The target was a virulence factor domain-containing protein from Rhodobacterales, and the sequence used may represent just one domain of it.

Target sequence: MAQITLVYWRDIPAQIIAGKGRRGVKKPLPERFEQAIDRAAMKIGAKDSDAYLAEWRKVAAGEEPGDDAEAAEAVLARILSDYDTARLRALIANDGWEPPSS

The binding site spanned strands, helices and loops, with an exposed tryptophan lying amid both nonpolar and charged side chains. Against it sat a helical minibinder of 83 residues.

Starting binder: GLEDLSPEELRQVFELLAEFERKAEAILEMYKNGEIDNEKFERKVSREHAFLVLNEKNSGARQAKKRVHDKYMAKFEAVKAAQ

Backbone model:
Amino acid sequence: MAQITLVYWRDIPAQIIAGKGRRGVKKPLPERFEQAIDRAAMKIGAKDSDAYLAEWRKVAAGEEPGDDAEAAEAVLARILSDYDTARLRALIANDGWEPPSS
Amino acid sequence: GLEDLSPEELRQVFELLAEFERKAEAILEMYKNGEIDNEKFERKVSREHAFLVLNEKNSGARQAKKRVHDKYMAKFEAVKAAQ
Repeated sequence: MAQITLVYWRDIPAQIIAGKGRRGVKKPLPERFEQAIDRAAMKIGAKDSDAYLAEWRKVAAGEEPGDDAEAAEAVLARILSDYDTARLRALIANDGWEPPSS
Repeated sequence: GLEDLSPEELRQVFELLAEFERKAEAILEMYKNGEIDNEKFERKVSREHAFLVLNEKNSGARQAKKRVHDKYMAKFEAVKAAQ
């Protein structure tokens, strides 16, 4: 079992951390996630780095079967499935936030 | 301040600082090579700085982490001025 931590900017995922502390596997997400964050941040005038920086958060996301690397890959696969192009586009359109429940 | 951290906590802070420097140096190289523009450099370094400072409550550690970010912003400005 690996402990999972997710890093978000507002509601857009940015990184997976599987395992504890510094020895955890840090799994970056594909570039389209960084690009989505960039687009949302530009819409709010993100030249003010304090505002951009204030929106980052770590979220404890439970445990995942396997070792740290296996767990990170499984979580990555789920995030890629959950955040398809349409969902990322909606997040960008809503300034990085999940729209109200449809 | 840093004097309130255990030896293990202090070691962890230095490991995070070293990790940030490696990443910031790579981003600076991308900028020097023309792979990213000014705004993208600032955003990529701010992203890494955010990862570095997130949930850091020790004021000395936060200050050390800010200083390394400022170091790389100064390097960026120097490269920008030379171009």

Every structure and binding outcome here came from a model, and none was measured.

At the start, the binder's second helix laid Arg47, Ala50, Phe51 and Leu54 around target Trp56, while its Arg43 and Lys44 paired with target Asp38 and Glu34. The first helix faced target Arg22 and Lys26. Each design made one swap in the baseline, meaning the best binder so far, and a swap was carried forward only if it improved on that baseline.

The first design put glutamate in place of Val13, a first-helix residue with no stable hold on the target. The predicted change in binding was negligible. Glu13 formed a salt bridge with target Arg22, as did binder Glu56, while binder Glu15 let go of it. The arginine had apparently just traded partners.

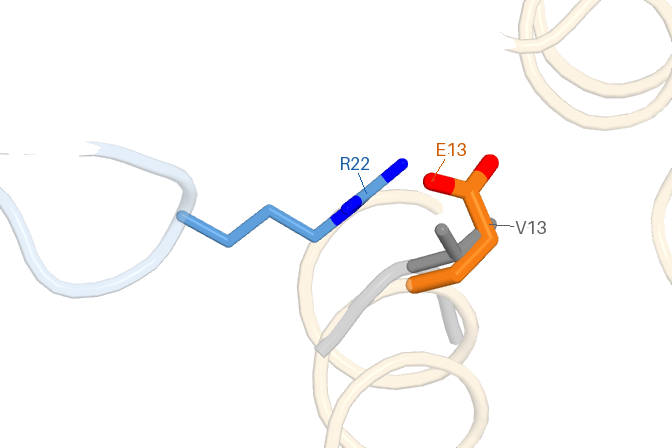
Glutamate (orange) in place of Val13 (gray) near target Arg22 (blue), with the old binder laid onto the new pose. Throughout, dashed lines are the polar contacts of just the one model drawn; the text counts only contacts that most of the models share.

Next came lysine in place of Glu15, which rested against target Arg22 and paired with its charge. Modelled binding held steady. Lys15 still lay against the arginine without the salt bridge, and binder Val53 picked up target Leu53. Tolerance of a charge reversal suggested that this ion pair contributed little.

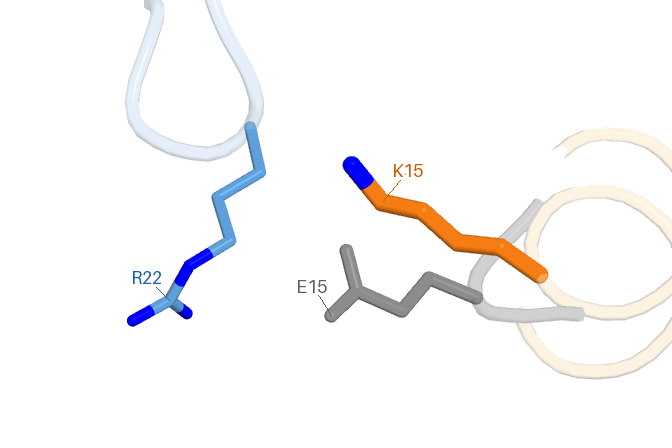
Lysine in place of Glu15, beside target Arg22.

On the second helix, glycine was tried in place of Arg47, which lay against target Glu34 and Trp56 and hydrogen-bonded to the backbone of target Ala14. The swap was predicted to be highly unfavorable to binding. The model could not place this binder reliably. Glycine has no side chain to cover the target and also tends to loosen helices, so either effect could have contributed.

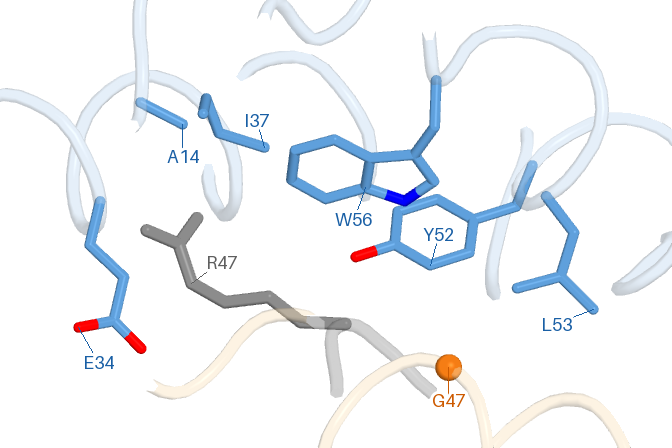
Glycine in place of Arg47, with target Ala14, Glu34 and Trp56 among the residues drawn.

Farther along that helix, glutamine went in place of Leu54, which leaned on the target strand bearing Trp56, Arg57 and Lys58. Engagement with the target was expected to be impaired. No dependable arrangement of the complex emerged, but a polar amide was probably a poor substitute for leucine against an aromatic ring and the hydrocarbon stems of two basic residues.

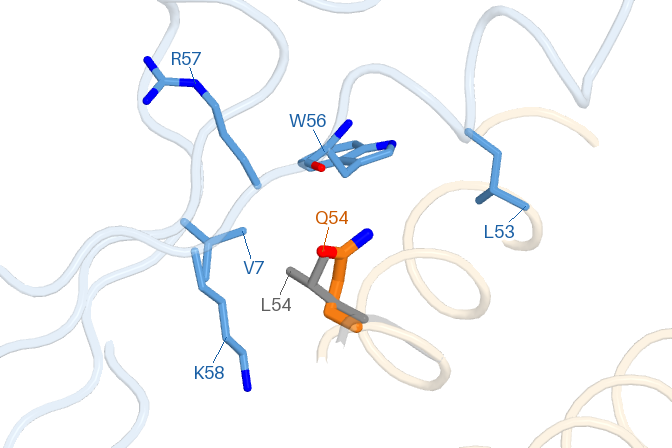
Glutamine in place of Leu54, laid onto the earlier pose near target Trp56, Arg57 and Lys58.

Another design put leucine in place of Arg47, the neighbor of target Ala14, Glu34 and Trp56. In silico, affinity was essentially unaltered. Leu47 gave up the backbone hydrogen bond but still covered Glu34 and Trp56, suggesting that nonpolar bulk could do much of arginine's job in this baseline. Elsewhere, binder Arg43 lost its salt bridge to target Asp38 and met target Gln35, binder Glu39 approached the like-charged Asp38, and binder Val53 touched target Leu53. The arginine was retained.

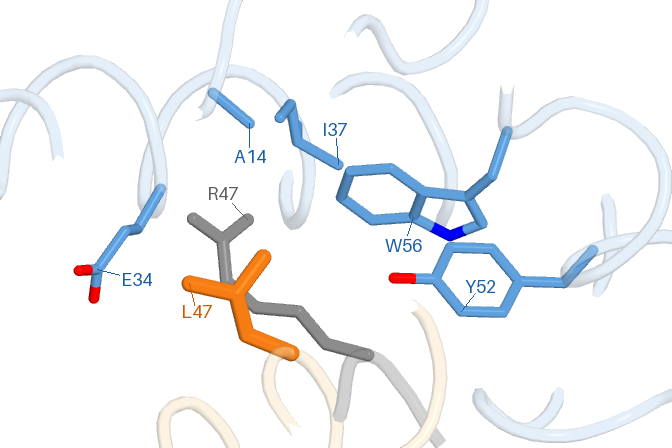
Leucine in place of Arg47, near target Ala14, Glu34 and Trp56.

Alanine was then tested in place of Leu54, over target Trp56, Arg57 and Lys58. This variant was predicted to bind less tightly than the baseline, and its position on the target was uncertain. Together with the glutamine result, this implied that the position needed both nonpolar character and enough length to reach the strand.

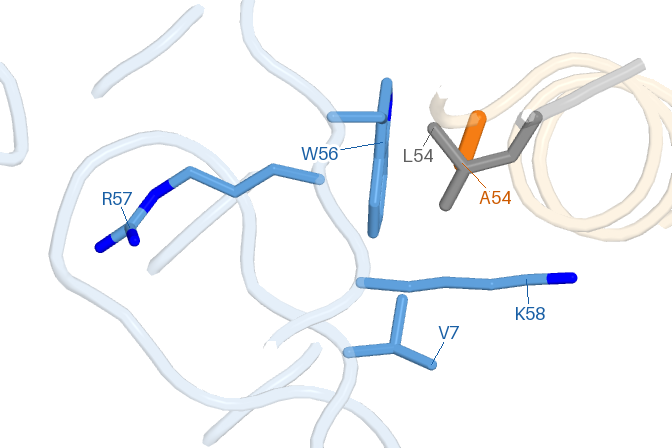
Alanine in place of Leu54, with target Val7, Trp56, Arg57 and Lys58.

The next swap was tryptophan in place of Phe51, whose ring nestled among target Val7, Ala14, Gln15 and Trp56. The computed change in binding was a large decrease. There was no trustworthy complex to inspect, though the larger double ring may have been unable to fit a space that suited phenylalanine.

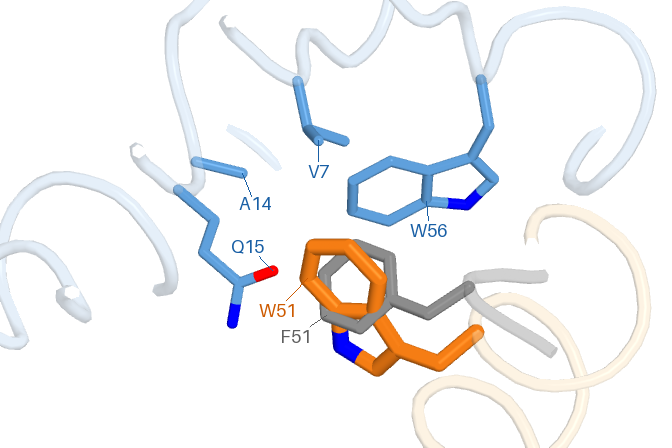
Tryptophan in place of Phe51, among target Val7, Ala14, Gln15 and Trp56.

Arginine was also tried in place of Phe51, within the same cluster of target strand residues. Predicted binding was much lower, and again the model settled on no reliable placement. A flexible, charged side chain would probably have paid heavily to shed its water in this largely nonpolar spot.

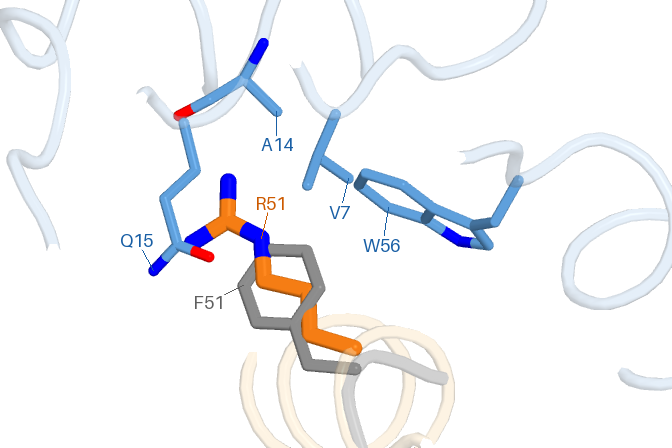
Arginine in place of Phe51, laid onto the earlier pose with target Val7, Ala14, Gln15 and Trp56.

The following design had tyrosine in place of His49, a second-helix residue that made no consistent contact with the target. In the model, the swap was favorable to binding, and this design became the baseline. Tyr49 reached target Leu53, so its longer aromatic side chain plausibly widened the nonpolar interface. Binder Glu56 also took over from Glu15 at target Arg22, although a similar shift had accompanied no benefit earlier.

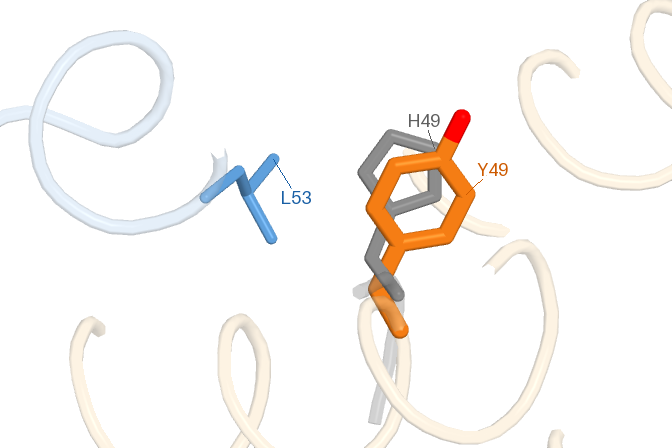
Tyrosine in place of His49, beside target Leu53.

With Tyr49 carried forward, tryptophan went in place of Arg47, which now rested on target Glu34 and Trp56. The binder's engagement was predicted to weaken. Trp47 kept both neighbors and added target Ala14 and Ile37, but binder Lys40 and Lys44 lost their salt bridges to target Asp38 and Glu34. The rigid ring may have gained its local contacts at the expense of the surrounding fit.

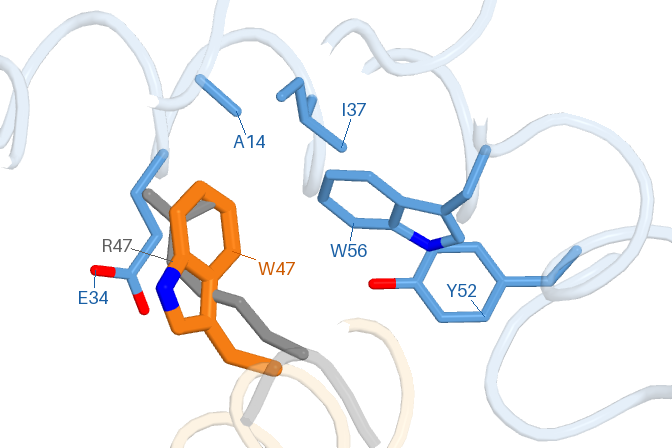
Tryptophan in place of Arg47, near target Ala14, Glu34, Ile37 and Trp56.

Early in the second helix, aspartate was put in place of Glu39, which only grazed target Met42. Calculated affinity hardly moved. The shorter Asp39 had no lasting target contact, and so faint a touch had presumably been worth little.

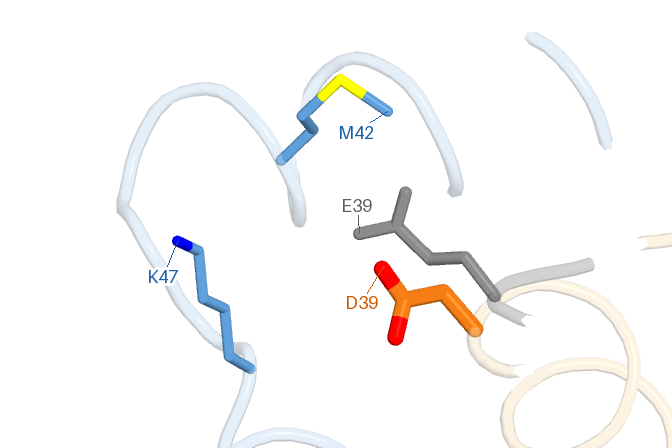
Aspartate in place of Glu39, with target Met42 and Lys47.

Glycine then went in place of Ala50, whose methyl group sat against target Trp56. The variant was expected to bind about as tightly as the baseline. Gly50 merely brushed target Leu53 and Trp56, and several contacts shifted along the first helix. The methyl group appeared dispensable, unless those shifts compensated for its loss.

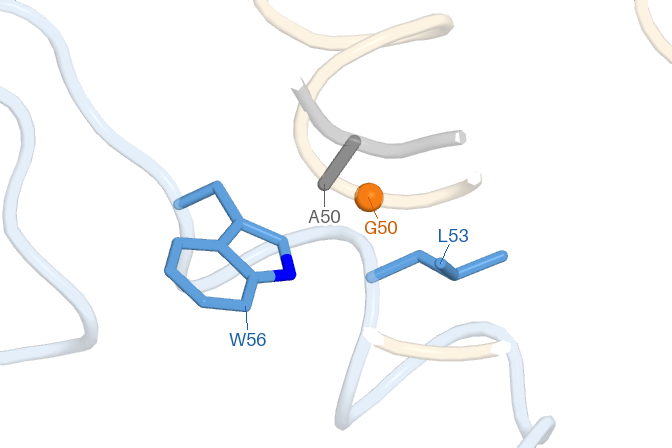
Glycine in place of Ala50, next to target Leu53 and Trp56.

In the first helix, leucine was tried in place of Phe14, which had no regular partner on the target. The model returned no appreciable change in binding. Leu14 likewise stayed clear of the target, probably explaining the tolerance, although binder Leu54 gained a backbone hydrogen bond to target Lys58.

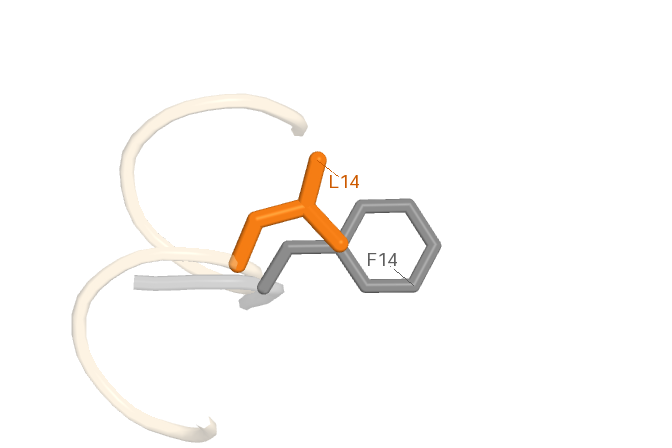
Leucine in place of Phe14, with no target residue near enough to draw.

Another design placed isoleucine in the second helix in place of Glu42, which made no persistent contact with the target. Modelled binding was much higher, and this became the baseline. Ile42 settled against target Ser49. Nearby, binder Ser46 gained a hydrogen bond to that serine and binder Arg43 met target Tyr52, while farther off binder Glu9 paired with target Arg22. The nonpolar side chain probably helped seat this end of the helix, and removing a negative charge near target Asp48 may also have mattered.

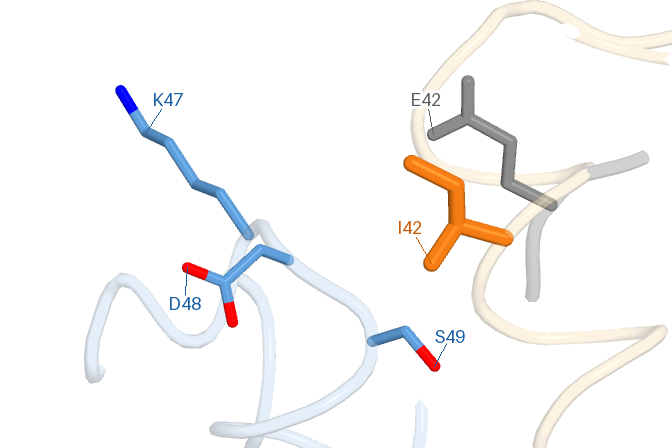
Isoleucine in place of Glu42, with target Lys47, Asp48 and Ser49.

With Ile42 and Tyr49 both present, tryptophan went in place of Leu5, a loop residue that lightly touched target Arg22. The prediction showed the swap to be unfavorable to binding. Trp5 found no stable target partner, binder Glu9 lost its salt bridge to Arg22, and binder Asn55 exchanged its hydrogen bond to target Lys58 for simple contact. These scattered changes did not clearly explain the loss.

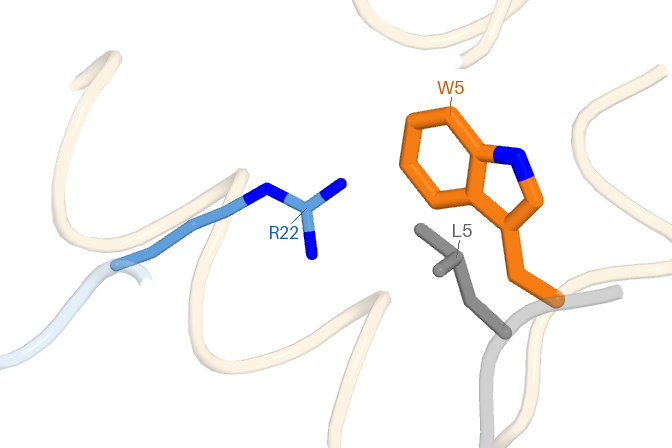
Tryptophan in place of Leu5, near target Arg22.

Asparagine was next put in place of Phe51, which still sat among target Val7, Ala14, Gln15 and Trp56. Engagement was expected to be severely impaired. Asn51 only skimmed Val7 and Gln15 and no longer reached Ala14 or Trp56. Since larger, charged and small polar replacements had all fared badly, the site seemed to favor both the shape and the nonpolar surface of phenylalanine.

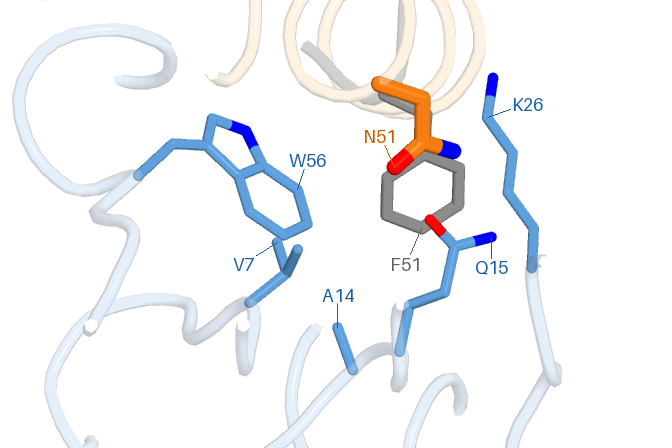
Asparagine in place of Phe51, near target Val7, Ala14, Gln15 and Trp56.

Leucine was then tried again in place of Arg47, which in this baseline lay against target Glu34 and Trp56 and also formed a salt bridge with Glu34. In silico, affinity fell sharply. Leu47 touched both residues but could not pair with the charge. The starting binder had lacked that salt bridge, which may be why it tolerated the same swap. A neutral result in one background had not transferred to another.

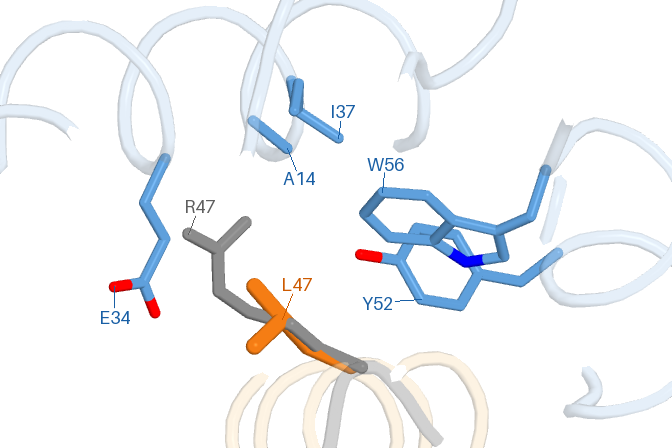
Leucine in place of Arg47, with target Ala14, Glu34, Ile37, Tyr52 and Trp56.

The best design overall carried tyrosine in place of His49 and isoleucine in place of Glu42. It was predicted to bind far better than the starting binder, and its interface was modelled with confidence.

Final binder: GLEDLSPEELRQVFELLAEFERKAEAILEMYKNGEIDNEKFIRKVSREYAFLVLNEKNSGARQAKKRVHDKYMAKFEAVKAAQ

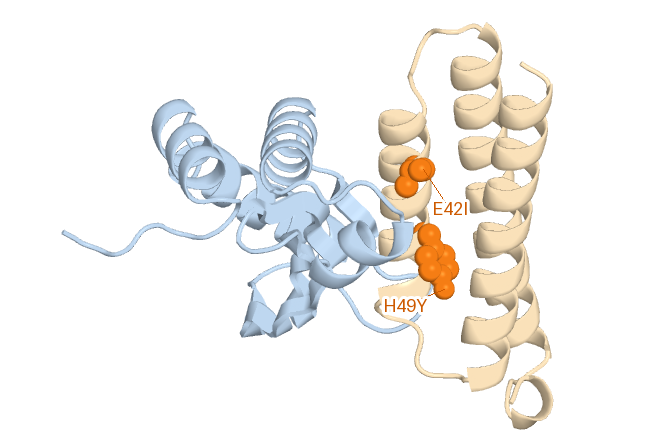
The final complex, with the target pale blue, the binder pale orange, and the changed side chains Ile42 and Tyr49 as orange spheres.

Taken together, the predictions favored a binder whose second helix carried the interface. Around target Trp56, they favored phenylalanine at binder position 51, a sizable nonpolar side chain such as leucine at 54, and arginine at 47, which could both cover the tryptophan and pair with target Glu34. They rewarded extending that surface with nonpolar isoleucine at 42 against target Ser49 and aromatic tyrosine at 49 against target Leu53. Basic residues at binder positions 40, 43 and 44 complemented target Asp38 and Glu34, though no swap tested them directly.

The choices to avoid were tryptophan, arginine or asparagine at 51, a short or polar side chain at 54, tryptophan at 5, and glycine or tryptophan at 47, along with leucine there once the salt bridge had formed. Adjusting first-helix charges near target Arg22 made little predicted difference, so the model's clearest preference was for well-fitted side chains along the second helix.